Nanobody substitutions against an MGMT family protein

The chemical problem at this site is how to cover a surface of loops and helices where nonpolar side chains lie among charged ones and exposed backbone groups. Burying nonpolar surface is generally favorable, while a polar group that loses its water needs a suitable partner in return. The target is an MGMT family protein from the PVC group of bacteria, possibly a single domain of it, and the binder is a 114-residue nanobody. All structures and binding outcomes here come from prediction, with nothing measured.

Target sequence: MLSGTVSHKPTAFQARVYAAVRLIPRGRVTTYKLVAQYLGCRSWRAVGQALKHNPYAFTRLAAVRRQGLVPVPCHRVIATDGTLGGFEGRRGGAALKRKRALLAAEGVRFQQGRLVDPAGLYSFTV

Starting nanobody: QVQLVETGGGLVQPGGSLRLSCTASGFTVNDAWPTWYRQAPGKQRELVAVIYAGSDSTNYTDSVRGRFTISRDNTKNMVYLQMNSLKPEDTAVYYCNVPPSISWGQGTQVTVSS

Here is the predicted structure of the unmutated complex.
């Protein structure tokens, strides 16, 4: 039961998702499906749910760092079709504007709703 | 290691057509985004066309929209660029790629001149 549960500590699955997402370099993005593939998980929807609950997001960077925690760049995870997908549990409005702004600050641009430069796609493979 | 070989370039008059082909080897990810780039002399490499995974939606730089068509044949690991109504400003070396796996081949020269 993911949506009605209050958790003060990430689940084992959430921790694995957050560790994987920390690997995405600044200026690059990946997809929910590629994260799921990296983790051996068949459900990229589950990856999306884990990131929806991310307490270490860059939107809270100062607070995360004051607590001695490592931020998780959930904004660097986008949809398989190159669109932004969701952010903070929303698929539009101010939340997506914040996601786009975080990515723009890292040099990642979108045009007509999709990632402009596909070379920015990160695969976790060596 | 992805290896990419571009072919099909050449000299063509304005208004003509060319079909570029790209053989990709060493990749196994169905979530690749087949892509064409081009680089004209003295200019930075620019995106020409992309196929996004999932929906097979495409995008094109504005200067080629309606004239160029990107396509792929996954059974042959081939990516294509059909180039119609060619203009002198399309003159460039054309490169393909298959993000998230990135490797740069030699490219194929397209020259549009009267």
């Amino acid at each position: 039961m993911l949506s009605g549960t209050v958790s003060h500590k990430p689940t084992a699955f959430q921790a694995r998702v957050y560790a994987a997402v920390r690997l995405i370099p600044r200026g690059r993005v990946t997809t929910y499906k590629l994260v799921a593939q990296y983790l051996g998980c068949r459900s990229w929807r589950a990856v999306g749910q884990a990131l929806k609950h991310n307490p270490y997001a860059f939107t809270r960077l100062a607070a995360v760092r004051r607590q001695g925690l490592v931020p998780v760049p959930c904004h660097r995870v986008i949809a398989t079709d190159g669109t932004l997908g969701g952010f903070e549990g929303r698929r539009g409005g101010a939340a997506l504007k914040r996601k786009r702004a975080l990515l723009a600050a890292e040099g990642v641009r979108f045009q007509q709703g999709r990632l402009v430069d596909p070379a920015g796609l990160y695969s976790f493979t060596v | 290691q992805v290896q990419l070989v571009e072919t099909g370039g050449g000299l063509v008059q304005p208004g003509g057509s060319l079909r570029l082909s790209c053989t990709a080897s060493g990749f196994t990810v169905n979530d690749a985004w087949p892509t064409w780039y081009r680089q004209a002399p003295g200019k930075q490499r620019e995106l020409v066309a992309v196929i996004y995974a999932g929906s097979d939606s495409t995008n094109y730089t504005d200067s080629v929209r309606g004239r160029f068509t990107i396509s792929r044949d996954n059974t042959k690991n081939m990516v294509y660029l059909q180039m119609n109504s060619l203009k002198p400003e399309d003159t460039a070396v054309y490169y393909c790629n298959v993000p998230p796996s990135i490797s740069w081949g030699q490219g194929t020269q397209v020259t549009v001149s009267s």

Numbering is sequential along each chain and follows no antibody scheme. In the starting model, the binder's CDR1 places Asp31 against target Lys33 and Gln37. Binder Trp33 hydrogen bonds to the backbone of target Thr80 and packs against Gly82, Leu115, Pro118 and Leu121. In CDR2, Tyr52 lies on the target's Asp81, Gly82 and Arg114, and Ser57 also reaches that arginine. Binder Leu47, Val50 and Pro99 surround target Pro118, while Pro100 in CDR3 rests on target Leu34, Leu121 and Ser123.

Substitutions are always in the binder. Each variant is compared with the parent sequence, meaning the best design up to that point.

With A53Y+I102V, computed binding goes down. Binder Ala53 only grazes target Thr80 and Asp81, whereas tyrosine packs on Thr80 and hydrogen bonds to Lys33. However, binder Leu47 loses target Pro118 and binder Tyr52 loses Asp81, so the larger ring may unsettle the existing fit. Neither residue at binder position 102 makes steady contact.

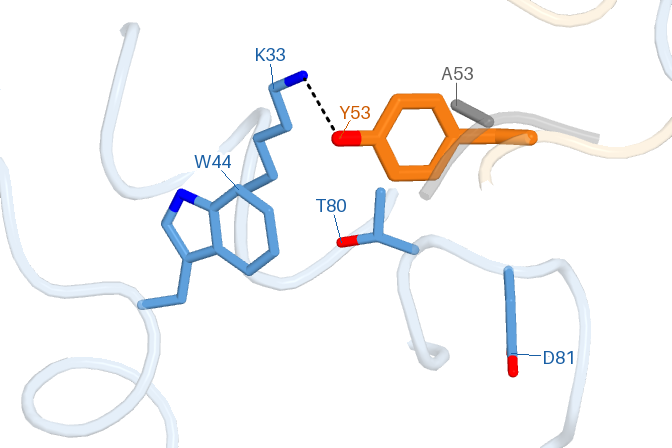
A53Y near target Lys33, Thr80 and Asp81, with the old side chain gray, the new one orange and target residues blue. The close-ups each come from a single predicted structure, whose polar contacts are dashed; the description keeps to bonds found in a majority of the models.

Y52W+P99T sends computed binding sharply down, and the complex can no longer be modelled with confidence. In the parent, binder Tyr52 both packs on the target loops and hydrogen bonds to the backbone of target Leu115. Tryptophan is larger and lacks the hydroxyl, so it may not reproduce that fit. The threonine also replaces a proline that touches target Pro118.

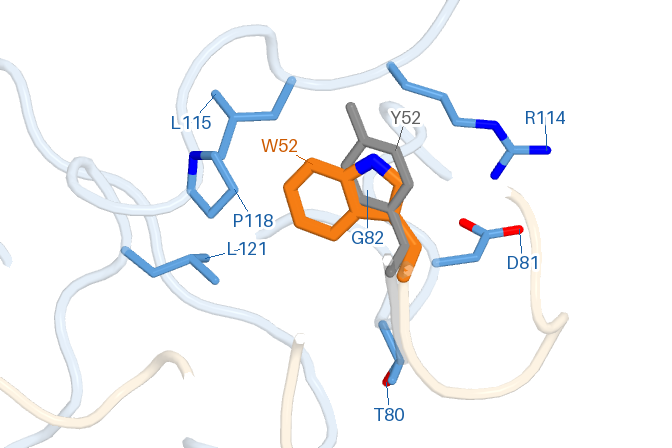
Y52W with target Asp81, Gly82, Arg114 and Leu115.

For D31A+V50L, computed binding goes down. In CDR1, alanine gives up the aspartate's salt bridge to target Lys33 and hydrogen bond to Gln37, and packs on Lys33 and Leu34. Binder Asn30 picks up a bond to Gln37. Leucine in CDR2 meets target Pro118 just as valine does. The small alanine may offer too little in exchange, although the leucine could also be responsible.

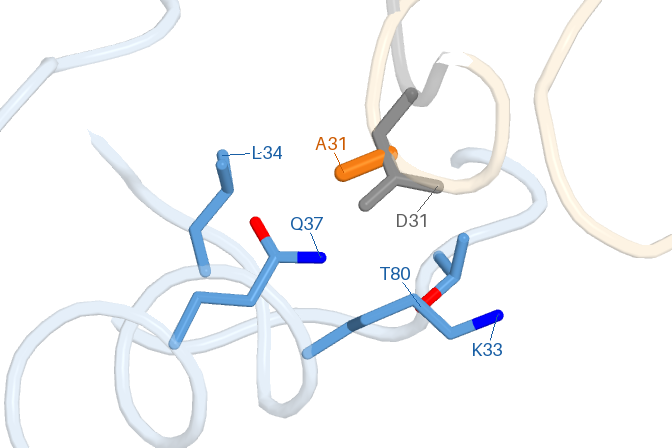
D31A beside target Lys33, Leu34 and Gln37.

D31V+P99A makes computed binding go up, and this variant becomes the parent sequence. The salt bridge is again lost, but binder Val31 brings more nonpolar surface than alanine to target Lys33 and Leu34, plausibly suiting the lysine's hydrocarbon stem. Binder Thr28 now hydrogen bonds to target Gln37, and binder Pro100 gains Tyr122. Ala99 keeps the proline's contact with target Pro118. Either substitution may contribute to the gain.

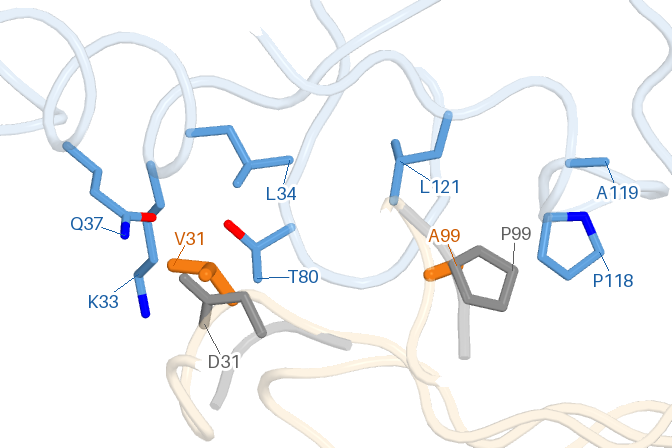
D31V+P99A with target Lys33, Leu34, Gln37 and Pro118.

With V50F, computed binding goes up, and the phenylalanine is carried forward. Where valine reaches only target Pro118, the ring covers both Val116 and Pro118. Aromatic rings pack well against proline, and the broader nonpolar contact probably explains the gain. It comes even though binder Thr35 eases away from target Pro118 and binder Ser57 from Arg114.

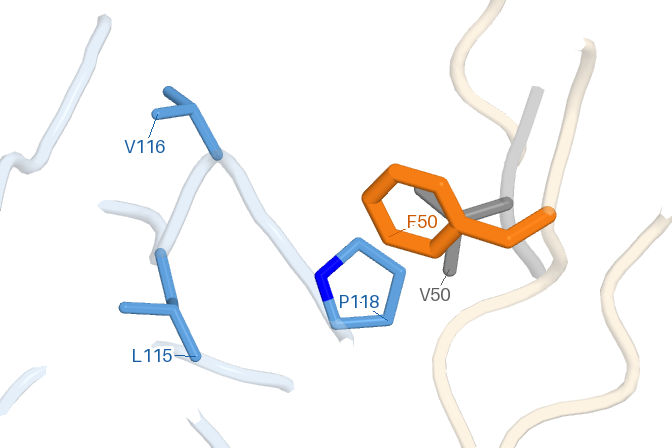
V50F against target Leu115, Val116 and Pro118.

N30S+F50Y takes computed binding far down. Binder position 30 only brushes target Lys33 and Thr80 with either side chain. Tyr50 keeps the ring's packing and adds hydrogen bonds to the backbone of target Leu115 and Val116, but binder Tyr52 loses its own bond to Leu115. The two tyrosines may be competing for the same stretch of backbone.

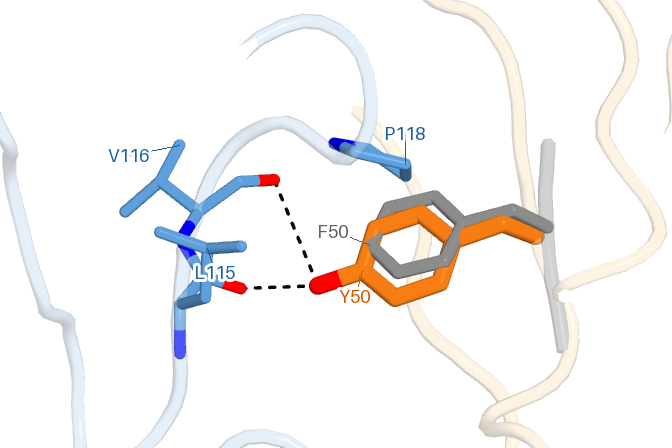
F50Y alongside target Leu115, Val116 and Pro118.

For Y52K+S57T, computed binding goes down steeply, with no reliable arrangement of the two proteins. Lysine replaces the flat ring of binder Tyr52 with a flexible chain and would bring positive charge near target Arg114. That seems a likelier cause than the change at binder Ser57, which hardly touches the arginine in the parent.

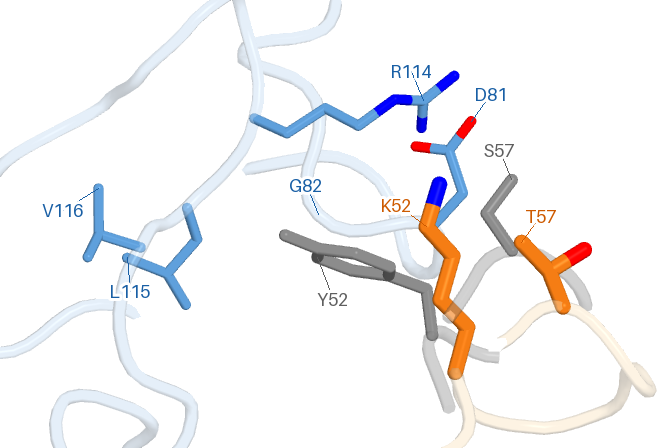
Y52K+S57T near target Asp81, Gly82, Arg114 and Leu115.

T35V+I102R makes computed binding go up, and both substitutions enter the parent sequence. Valine has nearly the shape of threonine, with a methyl in place of the hydroxyl, and turns a glancing contact with target Pro118 into proper packing. Binder Arg102 just reaches target Ser123 and Thr125, where isoleucine has no steady contact. The structure suggests valine as the main contributor, but neither change is tested alone.

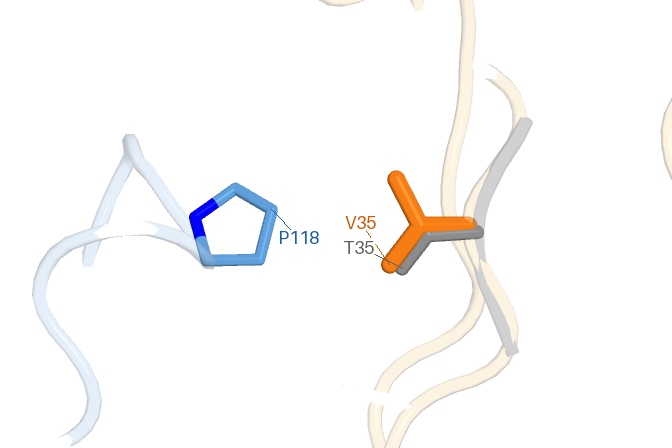
T35V next to target Pro118.

With N30D+P100V, computed binding goes a long way down. Binder Pro100 spans target Leu34, Leu121, Tyr122 and Ser123, while valine keeps only Leu121 and Ser123. The proline ring probably both fills this space and holds CDR3 in shape. Asp30 stays as marginal to the interface as the binder's asparagine, though binder Thr28 loses its hydrogen bond to target Gln37.

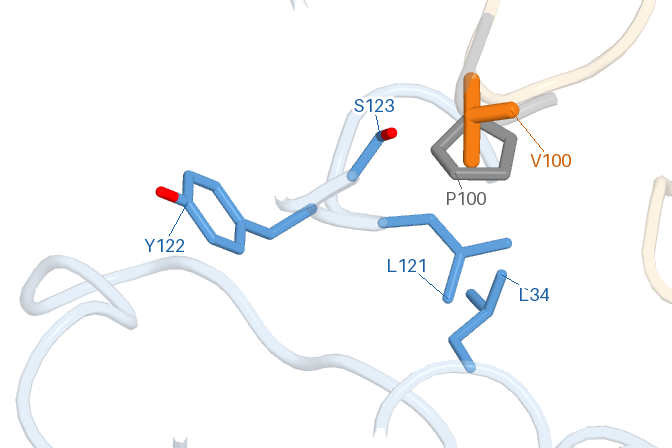
P100V facing target Leu34, Leu121, Tyr122 and Ser123.

Computed binding goes down heavily for N30W+V35W. Binder Trp30 packs on target Lys33, which asparagine only skims, and Trp35 extends valine's contact with target Pro118 to Ala119. Binder Ala99 also gains packing on Pro118. These added contacts do not explain the loss, although crowding by the large rings is possible.

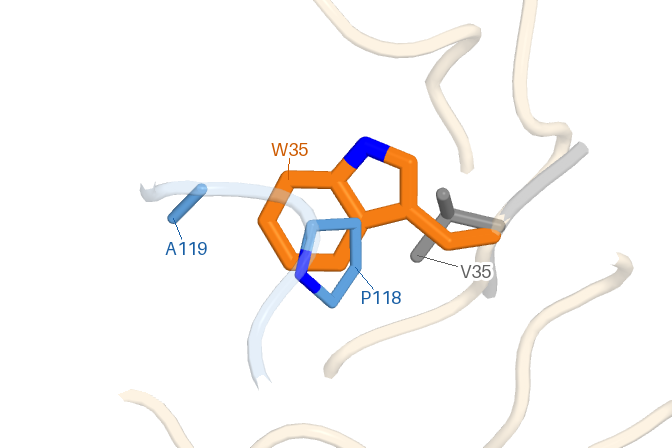
V35W beside target Pro118 and Ala119.

Y52D+P100K drives computed binding far down and leaves the docking uncertain. Both substitutions replace a well-packed ring with a charge. The aspartate is probably too short to reach target Leu115 as tyrosine does, and would lie near target Asp81. The lysine would face a patch that includes target Leu34 and Leu121.

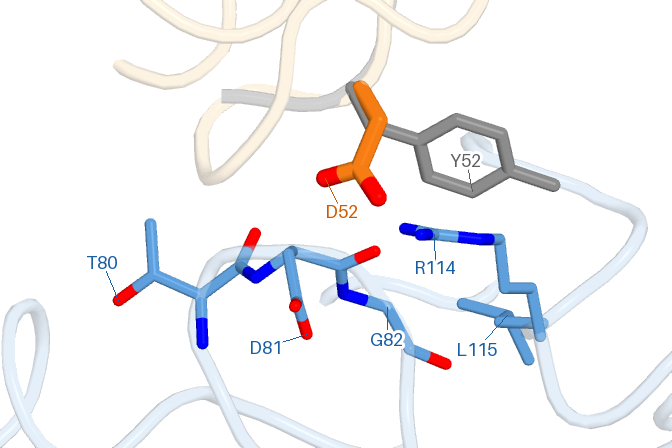
Y52D laid onto the parent's pose, with target Asp81, Gly82, Arg114 and Leu115.

F50Y+R102S also sends computed binding far down. Binder Tyr50 hydrogen bonds to the backbone of target Val116 and stays on Pro118, but loses phenylalanine's packing on Val116. Serine gives up the arginine's faint contacts with target Ser123 and Thr125. No loss of the binder Tyr52 hydrogen bond appears this time, so competition cannot be the whole explanation. Both Tyr50 variants are consistent with a hydroxyl being costly to accommodate here.

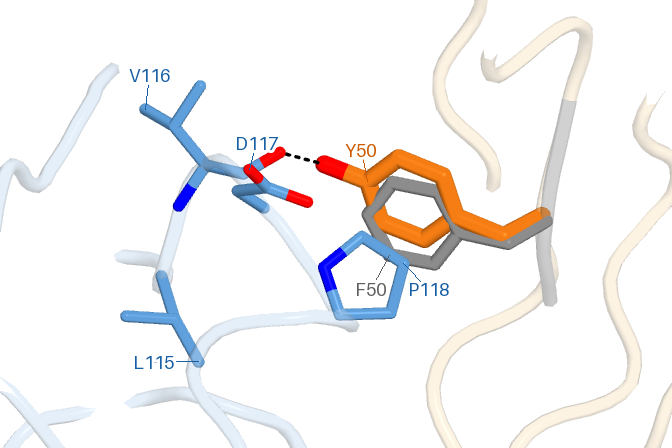
F50Y with target Leu115, Val116, Asp117 and Pro118.

S55T leaves computed binding about level, and the parent sequence stands. Binder Ser55 sits at the fringe of target Asp81 and Arg114, and threonine packs on Asp81. An extra methyl against a charged side chain apparently adds little.

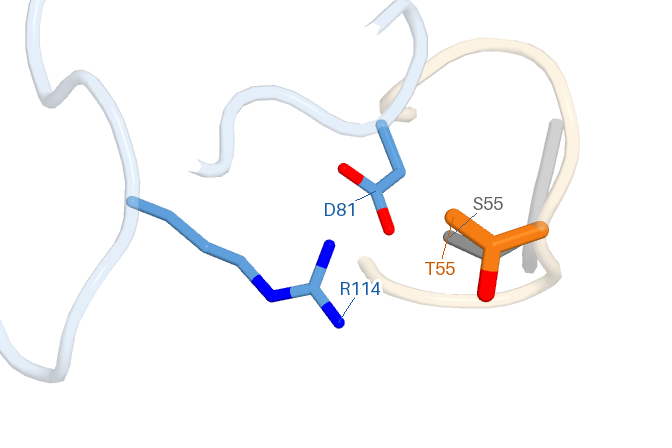
S55T near target Asp81 and Arg114.

With Y52H+A99P, computed binding goes down by a wide margin. The histidine still packs on target Asp81 and Arg114 but lacks tyrosine's contact with Gly82 and backbone bond to Leu115. The restored binder Pro99 packs on target Pro118 more firmly than alanine now does. The smaller ring at binder position 52 is the likelier problem, though the proline may add to it.

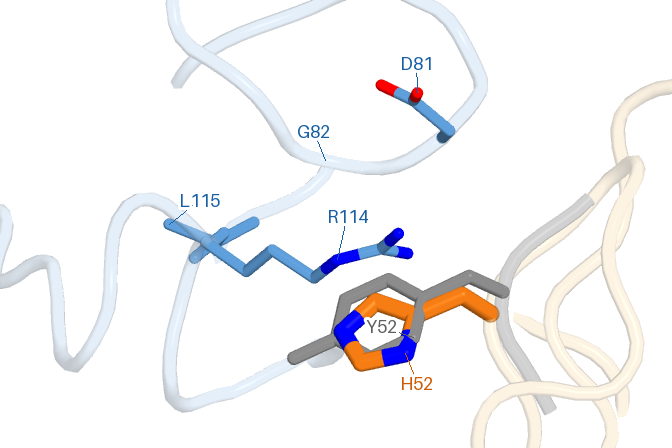
Y52H with target Asp81, Gly82, Arg114 and Leu115.

V31D+V50F's reversal, written V31D+F50V, restores two starting residues, and computed binding goes down. Binder Asp31 regains its salt bridge to target Lys33 but lacks valine's contact with Leu34, and Val50 no longer reaches target Val116. Binder Ser57 returns to target Arg114, while binder Thr28 loses Gln37 and binder Pro100 loses Leu34 and Tyr122. The salt bridge appears not to make up for these losses.

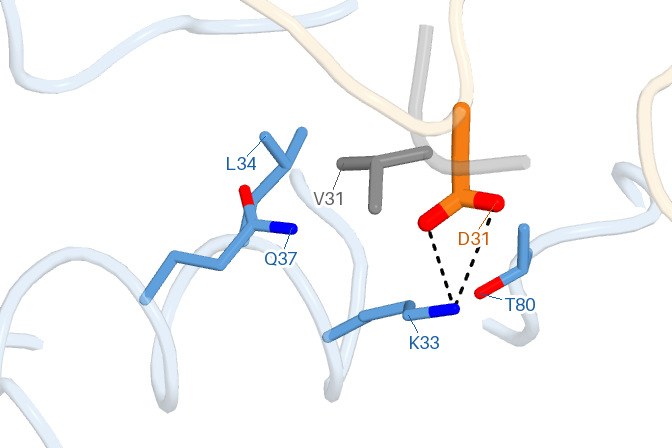
V31D beside target Lys33, Leu34 and Gln37.

Computed binding hardly moves with S57I, and the substitution is not kept. Isoleucine packs on target Arg114, which the binder's serine only grazes. Covering more of this charged side chain seems to be worth little.

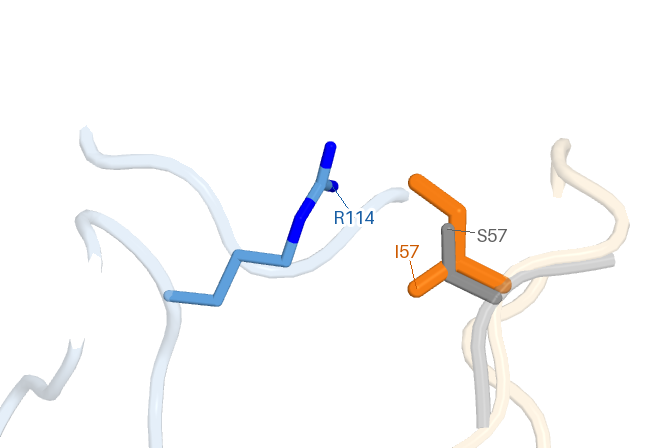
S57I next to target Arg114.

A53S gives essentially unchanged computed binding, so the parent keeps alanine. Binder Ala53 lightly touches target Thr80 and Asp81, and serine lightly touches only Thr80. The added hydroxyl finds no steady partner on the target.

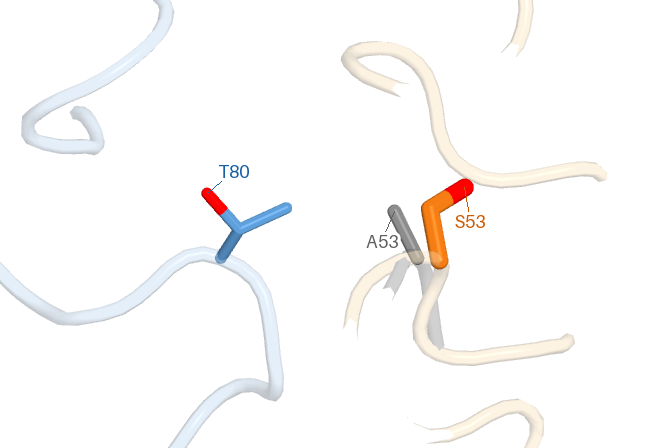
A53S near target Thr80.

For F50K+Y52E, computed binding goes sharply down and no dependable complex emerges. Lysine would put a charge where the binder's phenylalanine covers target Val116 and Pro118. Glutamate might in principle pair with target Arg114, but it would also neighbor Asp81 and lacks the tyrosine's flat packing surface.

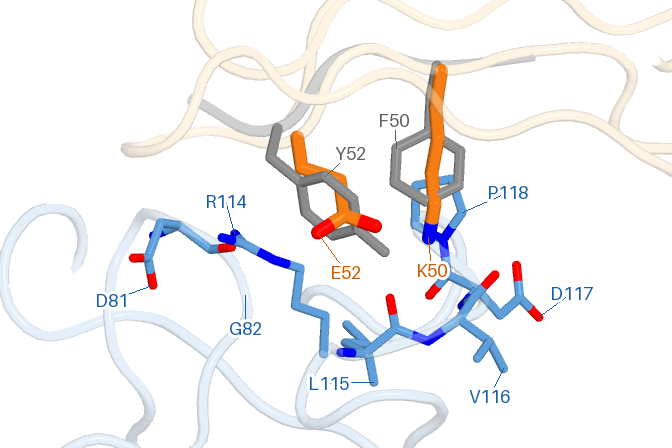
F50K+Y52E laid onto the parent's pose, with target Asp81, Arg114, Val116 and Pro118.

F50L+Y52Q takes computed binding far down, again without a trustworthy placement. Leucine is still nonpolar and glutamine can still hydrogen bond, yet the pair does not stand in for the binder's two rings. Since neither is charged, the shape and reach of the aromatic side chains probably matter in their own right.

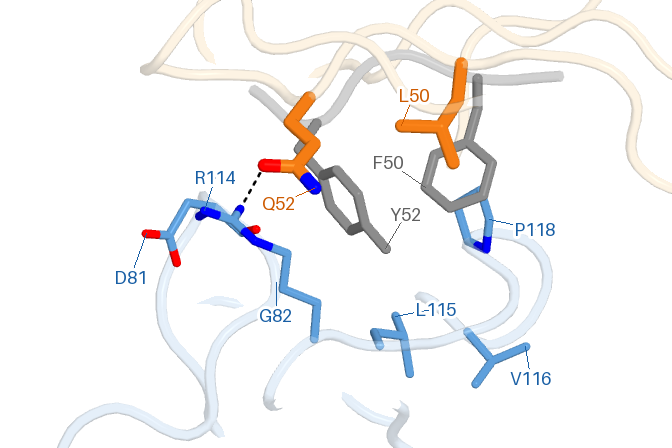
F50L+Y52Q with target Asp81, Arg114, Leu115, Val116 and Pro118.

The best design overall carries D31V+T35V+V50F+P99A+I102R. Its computed binding is far above that of the starting nanobody, and its interface is predicted with confidence.

Final nanobody: QVQLVETGGGLVQPGGSLRLSCTASGFTVNVAWPVWYRQAPGKQRELVAFIYAGSDSTNYTDSVRGRFTISRDNTKNMVYLQMNSLKPEDTAVYYCNVAPSRSWGQGTQVTVSS

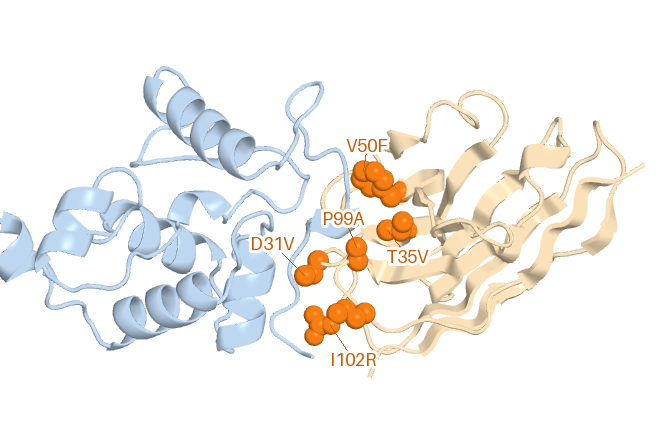
The whole final complex, with the target pale blue, the binder pale orange and the side chains that differ from the start as orange spheres.

The predictions favor a nonpolar enclosure around target Pro118, formed by binder Trp33, Val35, Leu47 and Phe50. Phenylalanine, which also covers target Val116, has the clearest support because it improves computed binding as a lone substitution. Binder Trp33 and Leu47 are never varied, so their importance is inferred from contacts only.

On the target's Asp81, Gly82 and Arg114, the models favor binder Tyr52, a ring long enough to hydrogen bond to the Leu115 backbone. They also favor Pro100 against target Leu34 and Leu121 through Ser123. Every variant replacing either residue fares far worse, though each carries a second substitution. At target Lys33 and Leu34, a compact nonpolar residue such as binder Val31 appears to serve at least as well as a salt bridge, with binder Thr28 bonding to target Gln37. Binder Ala99 and Arg102 are retained without separate evidence of benefit, and the lone changes tried at binder positions 53, 55 and 57 make little difference.

The predictions argue against a hydroxyl on the ring at binder position 50, tryptophan at 35, and charges at 50, 52 or 100. They also give little reason to seek an extra hydrogen bond or contact at the expense of packing already in place.